Designing a helical minibinder against SepF

The site on this target, the cell division inhibitor SepF from an unclassified Spiroplasma, mixes nonpolar helical surface with lysines, tyrosines and an aspartate. The chemical problem is to cover the greasy parts while leaving the polar groups with either a partner or access to water. All structures and binding outcomes here come from computation, and nothing has been measured.

Target sequence: MENLETFDIDRINHFIPKEYNDVKNMAVTLKKFKTISINFSDLSSKDKIRVLDFMMGVMYALNGTYNKITKNIYVIEL

Starting binder: SEEEIREEAEEHPENYKEFIEDMGPEELIEVVERFRENIDKNAEEVAAIIKEDEDDDEDDEEVEVLIILKAFHRAADRVSKEIIAKLRSS

Predicted structure:
Amino acid sequence: MENLETFDIDRINHFIPKEYNDVKNMAVTLKKFKTISINFSDLSSKDKIRVLDFMMGVMYALNGTYNKITKNIYVIEL
Amino acid sequence: SEEEIREEAEEHPENYKEFIEDMGPEELIEVVERFRENIDKNAEEVAAIIKEDEDDDEDDEEVEVLIILKAFHRAADRVSKEIIAKLRSS
Repeated sequence: MENLETFDIDRINHFIPKEYNDVKNMAVTLKKFKTISINFSDLSSKDKIRVLDFMMGVMYALNGTYNKITKNIYVIEL
Repeated sequence: SEEEIREEAEEHPENYKEFIEDMGPEELIEVVERFRENIDKNAEEVAAIIKEDEDDDEDDEEVEVLIILKAFHRAADRVSKEIIAKLRSS
């Protein structure tokens, strides 16, 4: 059985975007590491829509999936 | 407000270009084709997530979300066609 090191939250690239333009680094990171965690809590409602739409577009283009962890926190895996 | 939404939608395609700038040609074609095939599904899924997370009854908010998403996807579809055309001309 694998230990908790393989399920370490600090190993998942976690982003707390403050504005829409933060998606550039998030998309590159998702493509490189295949997993990203996003906390939408600091975004305005409009920017949350923009970031979510962009990142889900990237997810679909790379044949990935997403899971809602809780309100405002989502994980995308390729 | 609709004018502002259209202007903001034009930023989406430029960010997609930066996301793909270090991909090889074969990967780019596959990525762009999957993006185009899923445009409507993407818009529907985002709208559903926003509606569930906000859990409120304001119809104006839902309409505004759909307007924003359709503008973003029209711009993204246009850029995708430009990328494919550039790759085939090389």

The binder has three helices. Each mutant is made from, and compared with, the parent, meaning the best design so far. Edits always refer to the binder, and target residues are marked as the target's or SepF's.

The first mutant combines R34D, N38R and E45K, and is predicted to bind worse. In the parent, R34 hydrogen-bonds to the backbone of SepF A61, N38 lies against SepF Y60, and E45 meets SepF M56 and Y66. The mutant cannot be placed reliably, so the cause is unresolved. The parent stays.

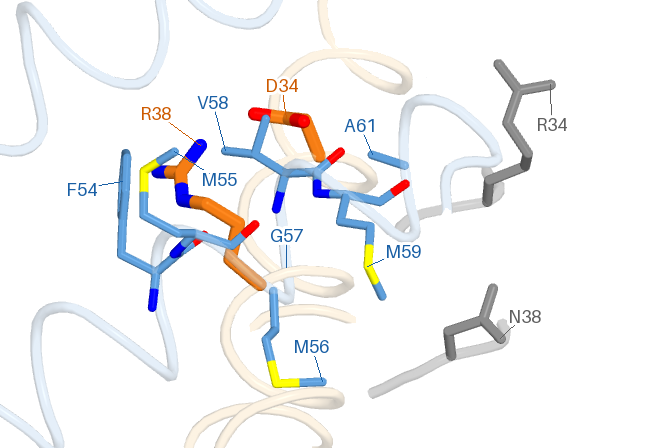
R34D and N38R overlaid on the parent's pose near SepF G57, V58 and A61, with old side chains gray, new ones orange and target residues blue. The close-ups each come from a single predicted structure, whose polar contacts are dashed; the text follows the consensus of the predictions, so the two can differ.

With E58S, predicted affinity is lower, and the edit is dropped. This loop position has no lasting contact with the target in the parent, and the mutant's placement is uncertain. The contacts offer no explanation.

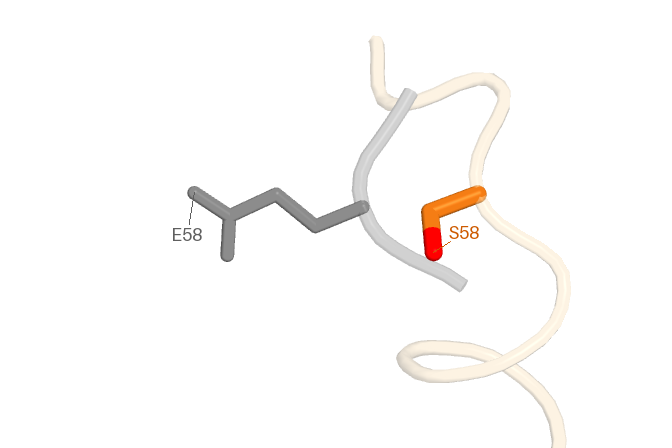
E58S, with no target residue near enough to show.

I50Y is predicted to bind worse and is set aside. The isoleucine on helix 2 sits against SepF K48, I49 and L52. A tyrosine ring may be too bulky there, though there is no trustworthy model of the complex to confirm a clash.

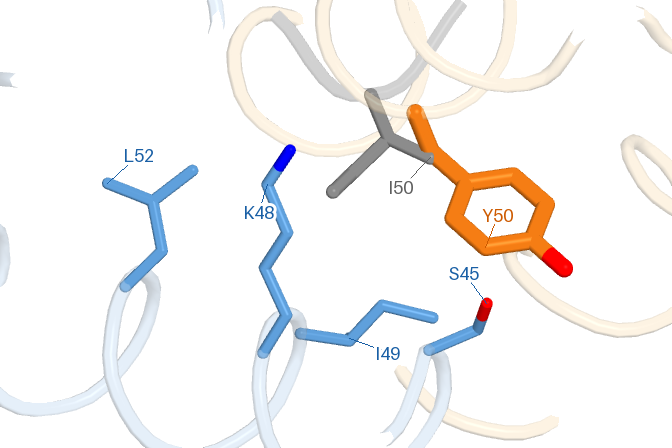
I50Y beside SepF S45, K48, I49 and L52.

Together, I50V, V63A and F72N give higher predicted affinity and make the new parent. The smaller V50 touches only SepF I49, and A63 stays clear of the target. On helix 3, F72 lay against SepF R50 and D53, whereas N72 hydrogen-bonds to that aspartate. A polar partner plausibly suits a carboxylate better than a ring does, but the edits share the credit.

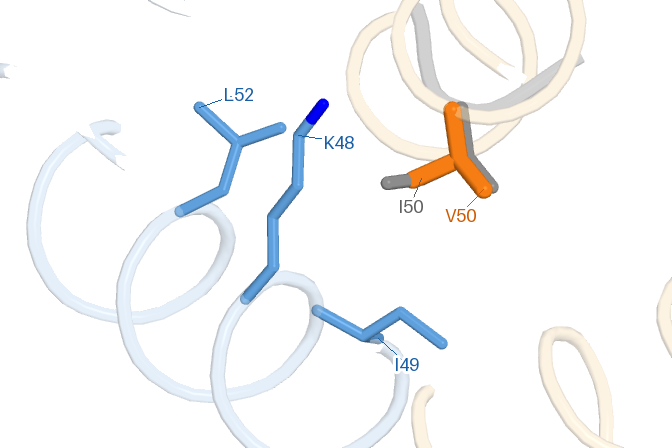
I50V beside SepF K48, I49 and L52.

The mutant with Y16M and R74E is predicted to bind better, and both edits are kept. On helix 1, Y16 touched SepF F54 and hydrogen-bonded to its backbone, while M16 only grazes it. Position 74 makes no lasting contact either way. The benefit may be indirect, since binder N15 gains a hydrogen bond to SepF N21 and binder E11 reaches SepF Y20.

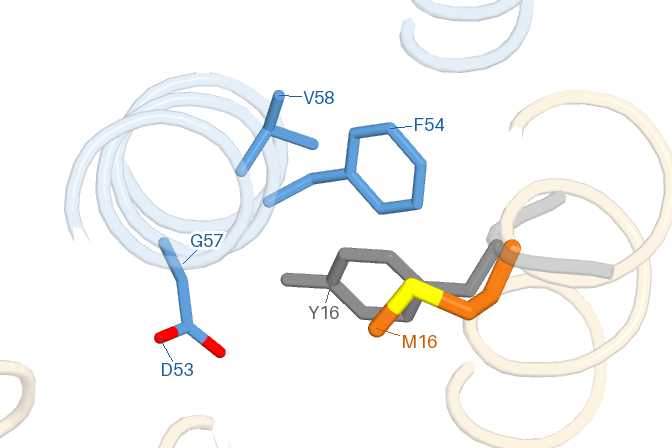
Y16M near SepF D53, F54, G57 and V58.

Predicted affinity is far lower with N15D and E45V, so neither is retained. The parent's N15 hydrogen-bonds to SepF Y20 and N21, and its E45 to SepF Y66. Aspartate lacks the amide's donor group and valine has no polar side-chain atoms, but with no dependable pose the loss cannot be traced to either.

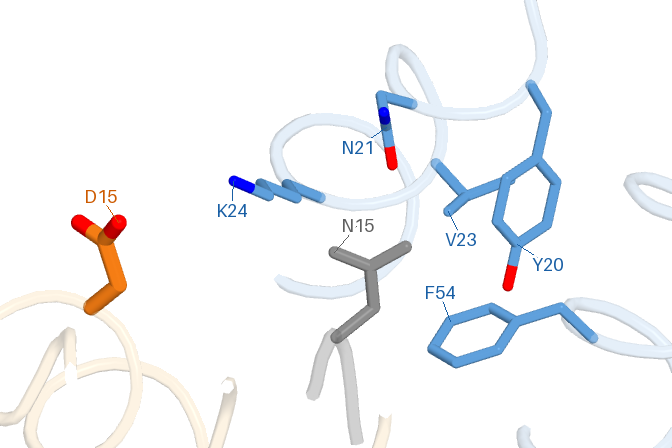
N15D overlaid on the parent's pose, beside SepF Y20, N21, K24 and F54.

V31F is predicted to bind better and becomes the parent. Valine on helix 2 scarcely reaches SepF A61 and L62, while phenylalanine rests against both. The larger nonpolar side chain probably fills space that valine leaves open. Nearby, binder F19 trades its contact with SepF L62 for one with SepF V28.

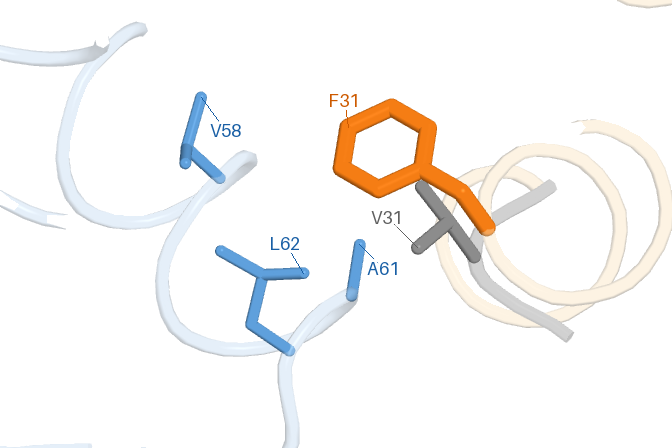
V31F beside SepF V58, A61 and L62.

For R34V, F35W and V46Y, predicted affinity is much lower, and the parent stands. Positions 34 and 35 keep their partners, SepF A61 and G57. Position 46 exchanges SepF L52 for SepF M56 and Y60, and binder N42 loses its hydrogen bonds to SepF D53. The larger rings may crowd the middle of the interface.

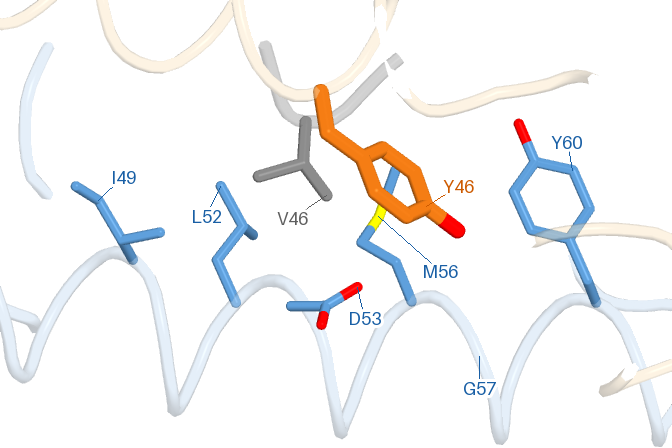
V46Y among SepF L52, D53, M56 and Y60.

F35Y with I49S leaves predicted affinity about the same and is not carried forward. Either ring at position 35 covers SepF G57. Binder I49 nestles among SepF L52, M56, Y66 and Y74, whereas S49 hydrogen-bonds to SepF Y74 and, through its backbone, to SepF K68. The polar contacts may make up for the lost nonpolar ones.

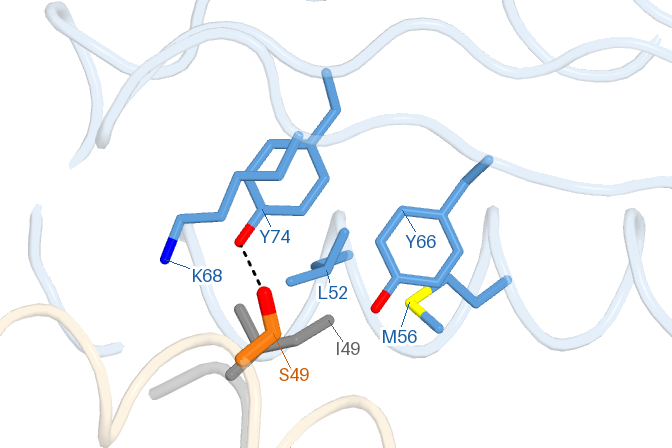
I49S near SepF L52, M56, Y66, K68 and Y74.

A mutant carrying F19L, R34A and E45W is predicted to bind far worse and is discarded. Leucine keeps most of F19's partners but misses SepF V28, and A34 still meets SepF A61. W45 touches SepF M59, giving up glutamate's contacts with SepF M56 and Y66. Poorer fit at position 19, position 45 or both could account for this.

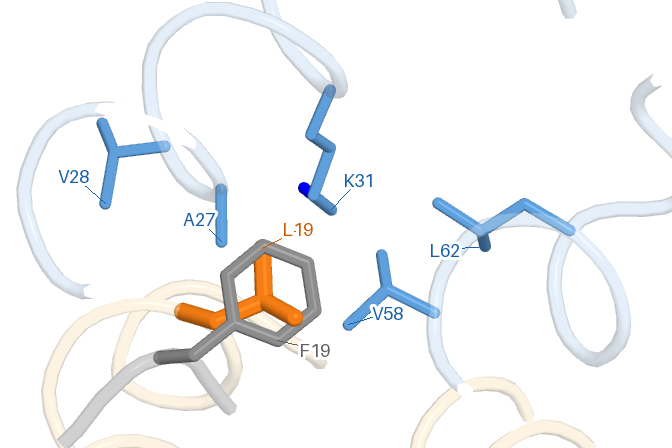
F19L beside SepF A27, V28, K31 and V58.

N15D, E45K and I68Q bring a much lower predicted affinity, leaving the parent in place. D15 keeps the hydrogen bond to SepF Y20 but loses the one to SepF N21. K45 only brushes the surface that glutamate occupied, and Q68 largely gives up isoleucine's hold on SepF K46 and I49. Contacts thin out along every helix, so no single edit can be blamed.

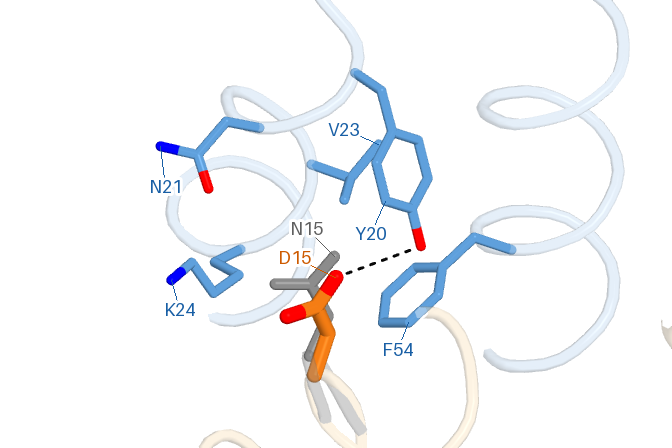
N15D near SepF Y20, N21, V23, K24 and F54.

F31N is predicted to bind far worse, and phenylalanine stays. Like the original valine, asparagine hardly reaches SepF A61 and L62, and it also offers a polar amide to a nonpolar patch. Both single edits at this position suggest that the patch favors a large hydrophobic side chain.

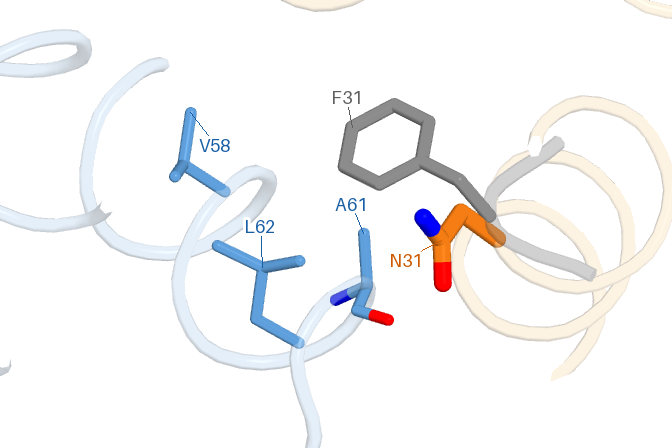
F31N near SepF V58, A61 and L62.

Predicted affinity is essentially unchanged by E18R, which is not adopted. Glutamate forms a salt bridge with SepF K24, and arginine merely lies alongside that lysine. Tolerance of a charge reversal suggests that this bridge adds little, perhaps because water competes for it.

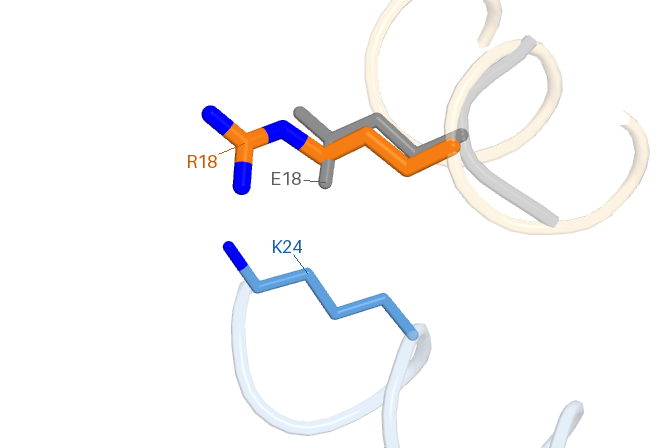
E18R beside SepF K24.

With R34N, N42I and E45V, the binder is predicted to bind better, and it takes over as parent. N34 keeps contact with SepF A61 and adds a hydrogen bond to its backbone. I42 gives up asparagine's hydrogen bonds to SepF D53 and covers SepF M56, G57 and Y60. V45 loses the hydrogen bond to SepF Y66 but lies against SepF M56, Y60 and Y66. A more continuous nonpolar face is a likely reason. E45V lost earlier alongside N15D, which casts suspicion on that aspartate without proving the case.

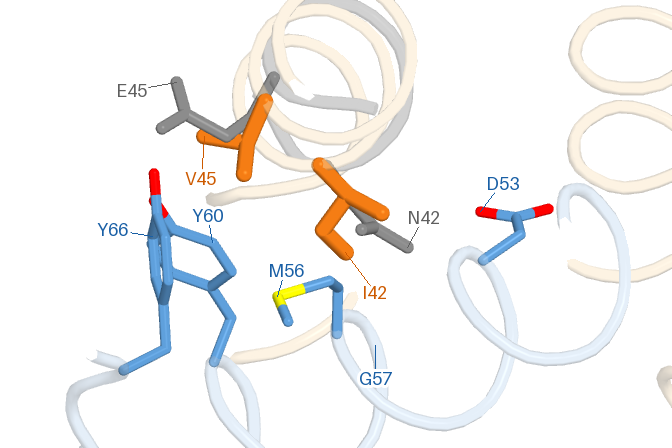
N42I and E45V near SepF D53, M56, G57, Y60 and Y66.

N72Y has a far lower predicted affinity and is rejected. The hydrogen bond to SepF D53 disappears, and the tyrosine leans on SepF R50, as the original phenylalanine did. Across the interface, the binder's own D53 loses its links to SepF K68 and Y74. A small polar side chain seems to fit position 72 better than an aromatic one.

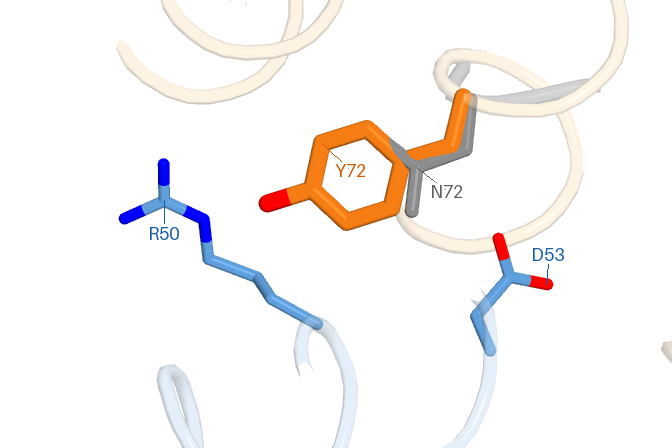
N72Y beside SepF R50 and D53.

The pair E62L and V65I is predicted to bind much worse, and the parent remains. On helix 3, E62 has no lasting target contact, while V65 touches SepF I49. Lost charge or added bulk could be responsible, but the mutant's position on the target is too uncertain to tell.

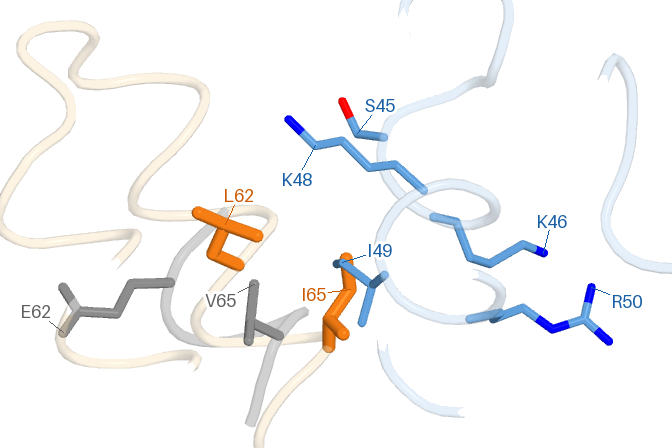
V65I and E62L overlaid on the parent's pose, near SepF K46, K48 and I49.

S90Q makes no appreciable difference to predicted affinity and is left out. Neither serine nor glutamine at the binder's C-terminus engages the target, which fits the result.

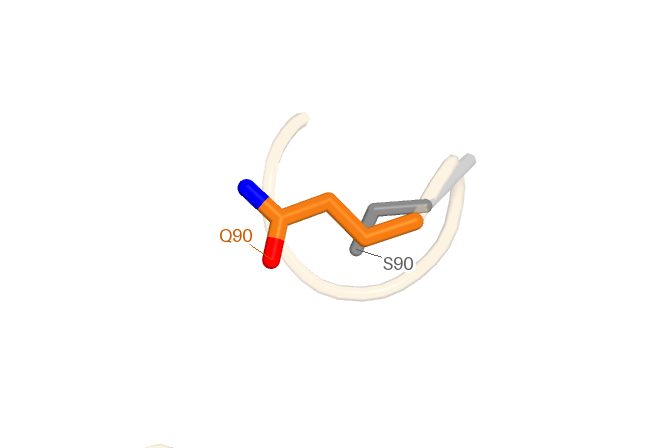
S90Q, with no target residue within range.

The mutant with E30S, F35Y and H73N is predicted to bind about as well as the parent, which is retained. S30 loses a faint contact with SepF N63, and Y35 reaches SepF A61 as well as G57. N73 gives up histidine's hydrogen bond to SepF D53. That bond may be dispensable, or the edits may offset each other.

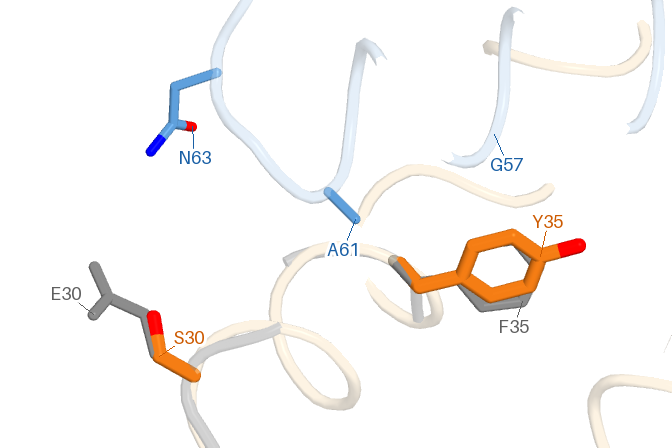
F35Y and E30S near SepF G57, A61 and N63.

Predicted affinity is far lower for E8K, E27L and I49F, and none is kept. K8 and L27 forfeit salt bridges to SepF K46 and K31, respectively. F49 leaves SepF Y66 and reaches SepF F40 and K48, while binder D53 loses its bridge to SepF K68. Lost charge pairing and the larger ring are both plausible causes.

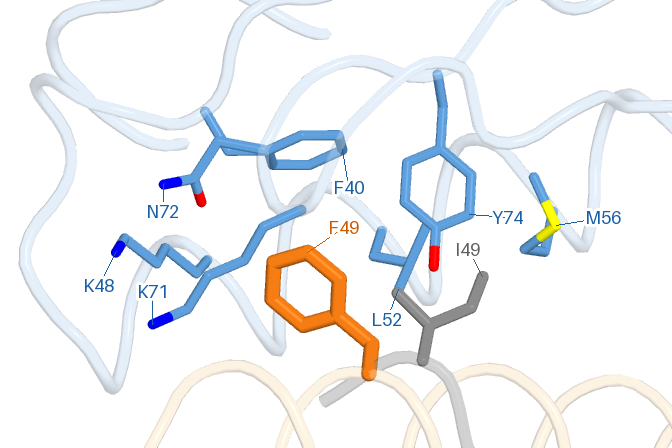
I49F among SepF F40, K48, L52 and Y74.

The best design overall carries Y16M, V31F, R34N, N42I, E45V, I50V, V63A, F72N and R74E. It is predicted to bind far better than the start, and its interface is modelled with confidence.

Final binder: SEEEIREEAEEHPENMKEFIEDMGPEELIEFVENFRENIDKIAEVVAAIVKEDEDDDEDDEEAEVLIILKANHEAADRVSKEIIAKLRSS

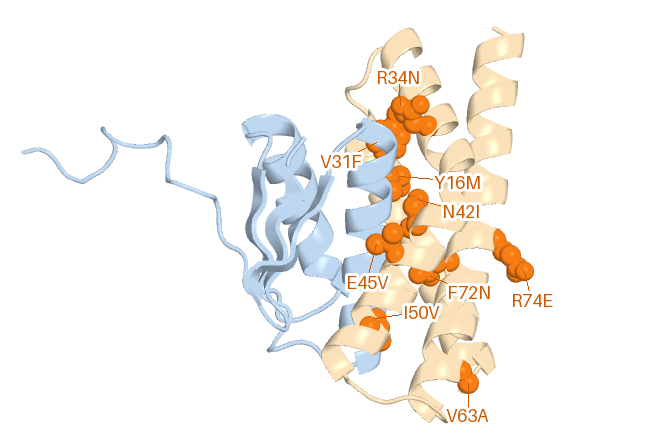
The final complex, with SepF pale blue, the binder pale orange and side chains that differ from the start as orange spheres.

The predictions favor a nonpolar face along helix 2. The clearest need is a large hydrophobic side chain at binder position 31, against SepF A61 and L62. Aliphatic I42, V45 and V46 continue that face over SepF L52, M56, Y60 and Y66, and binder F19 covers SepF V28 and V58, although these choices are never tested singly.

Around this face, the predictions favor compact hydrogen-bonding groups, most clearly N72 toward SepF D53, and more tentatively N15 toward SepF Y20 and N21 and N34 toward the backbone of SepF A61. Acidic binder residues 8, 27 and 53 pair with target lysines and appear worth keeping, while position 18 tolerates either charge.

The edits to avoid, by prediction, are tyrosine at binder positions 50 and 72, asparagine at 31, and the unexplained E58S. Aspartate at 15 and aromatic rings at 45, 46 or 49 are also suspect, though each appears only alongside other edits.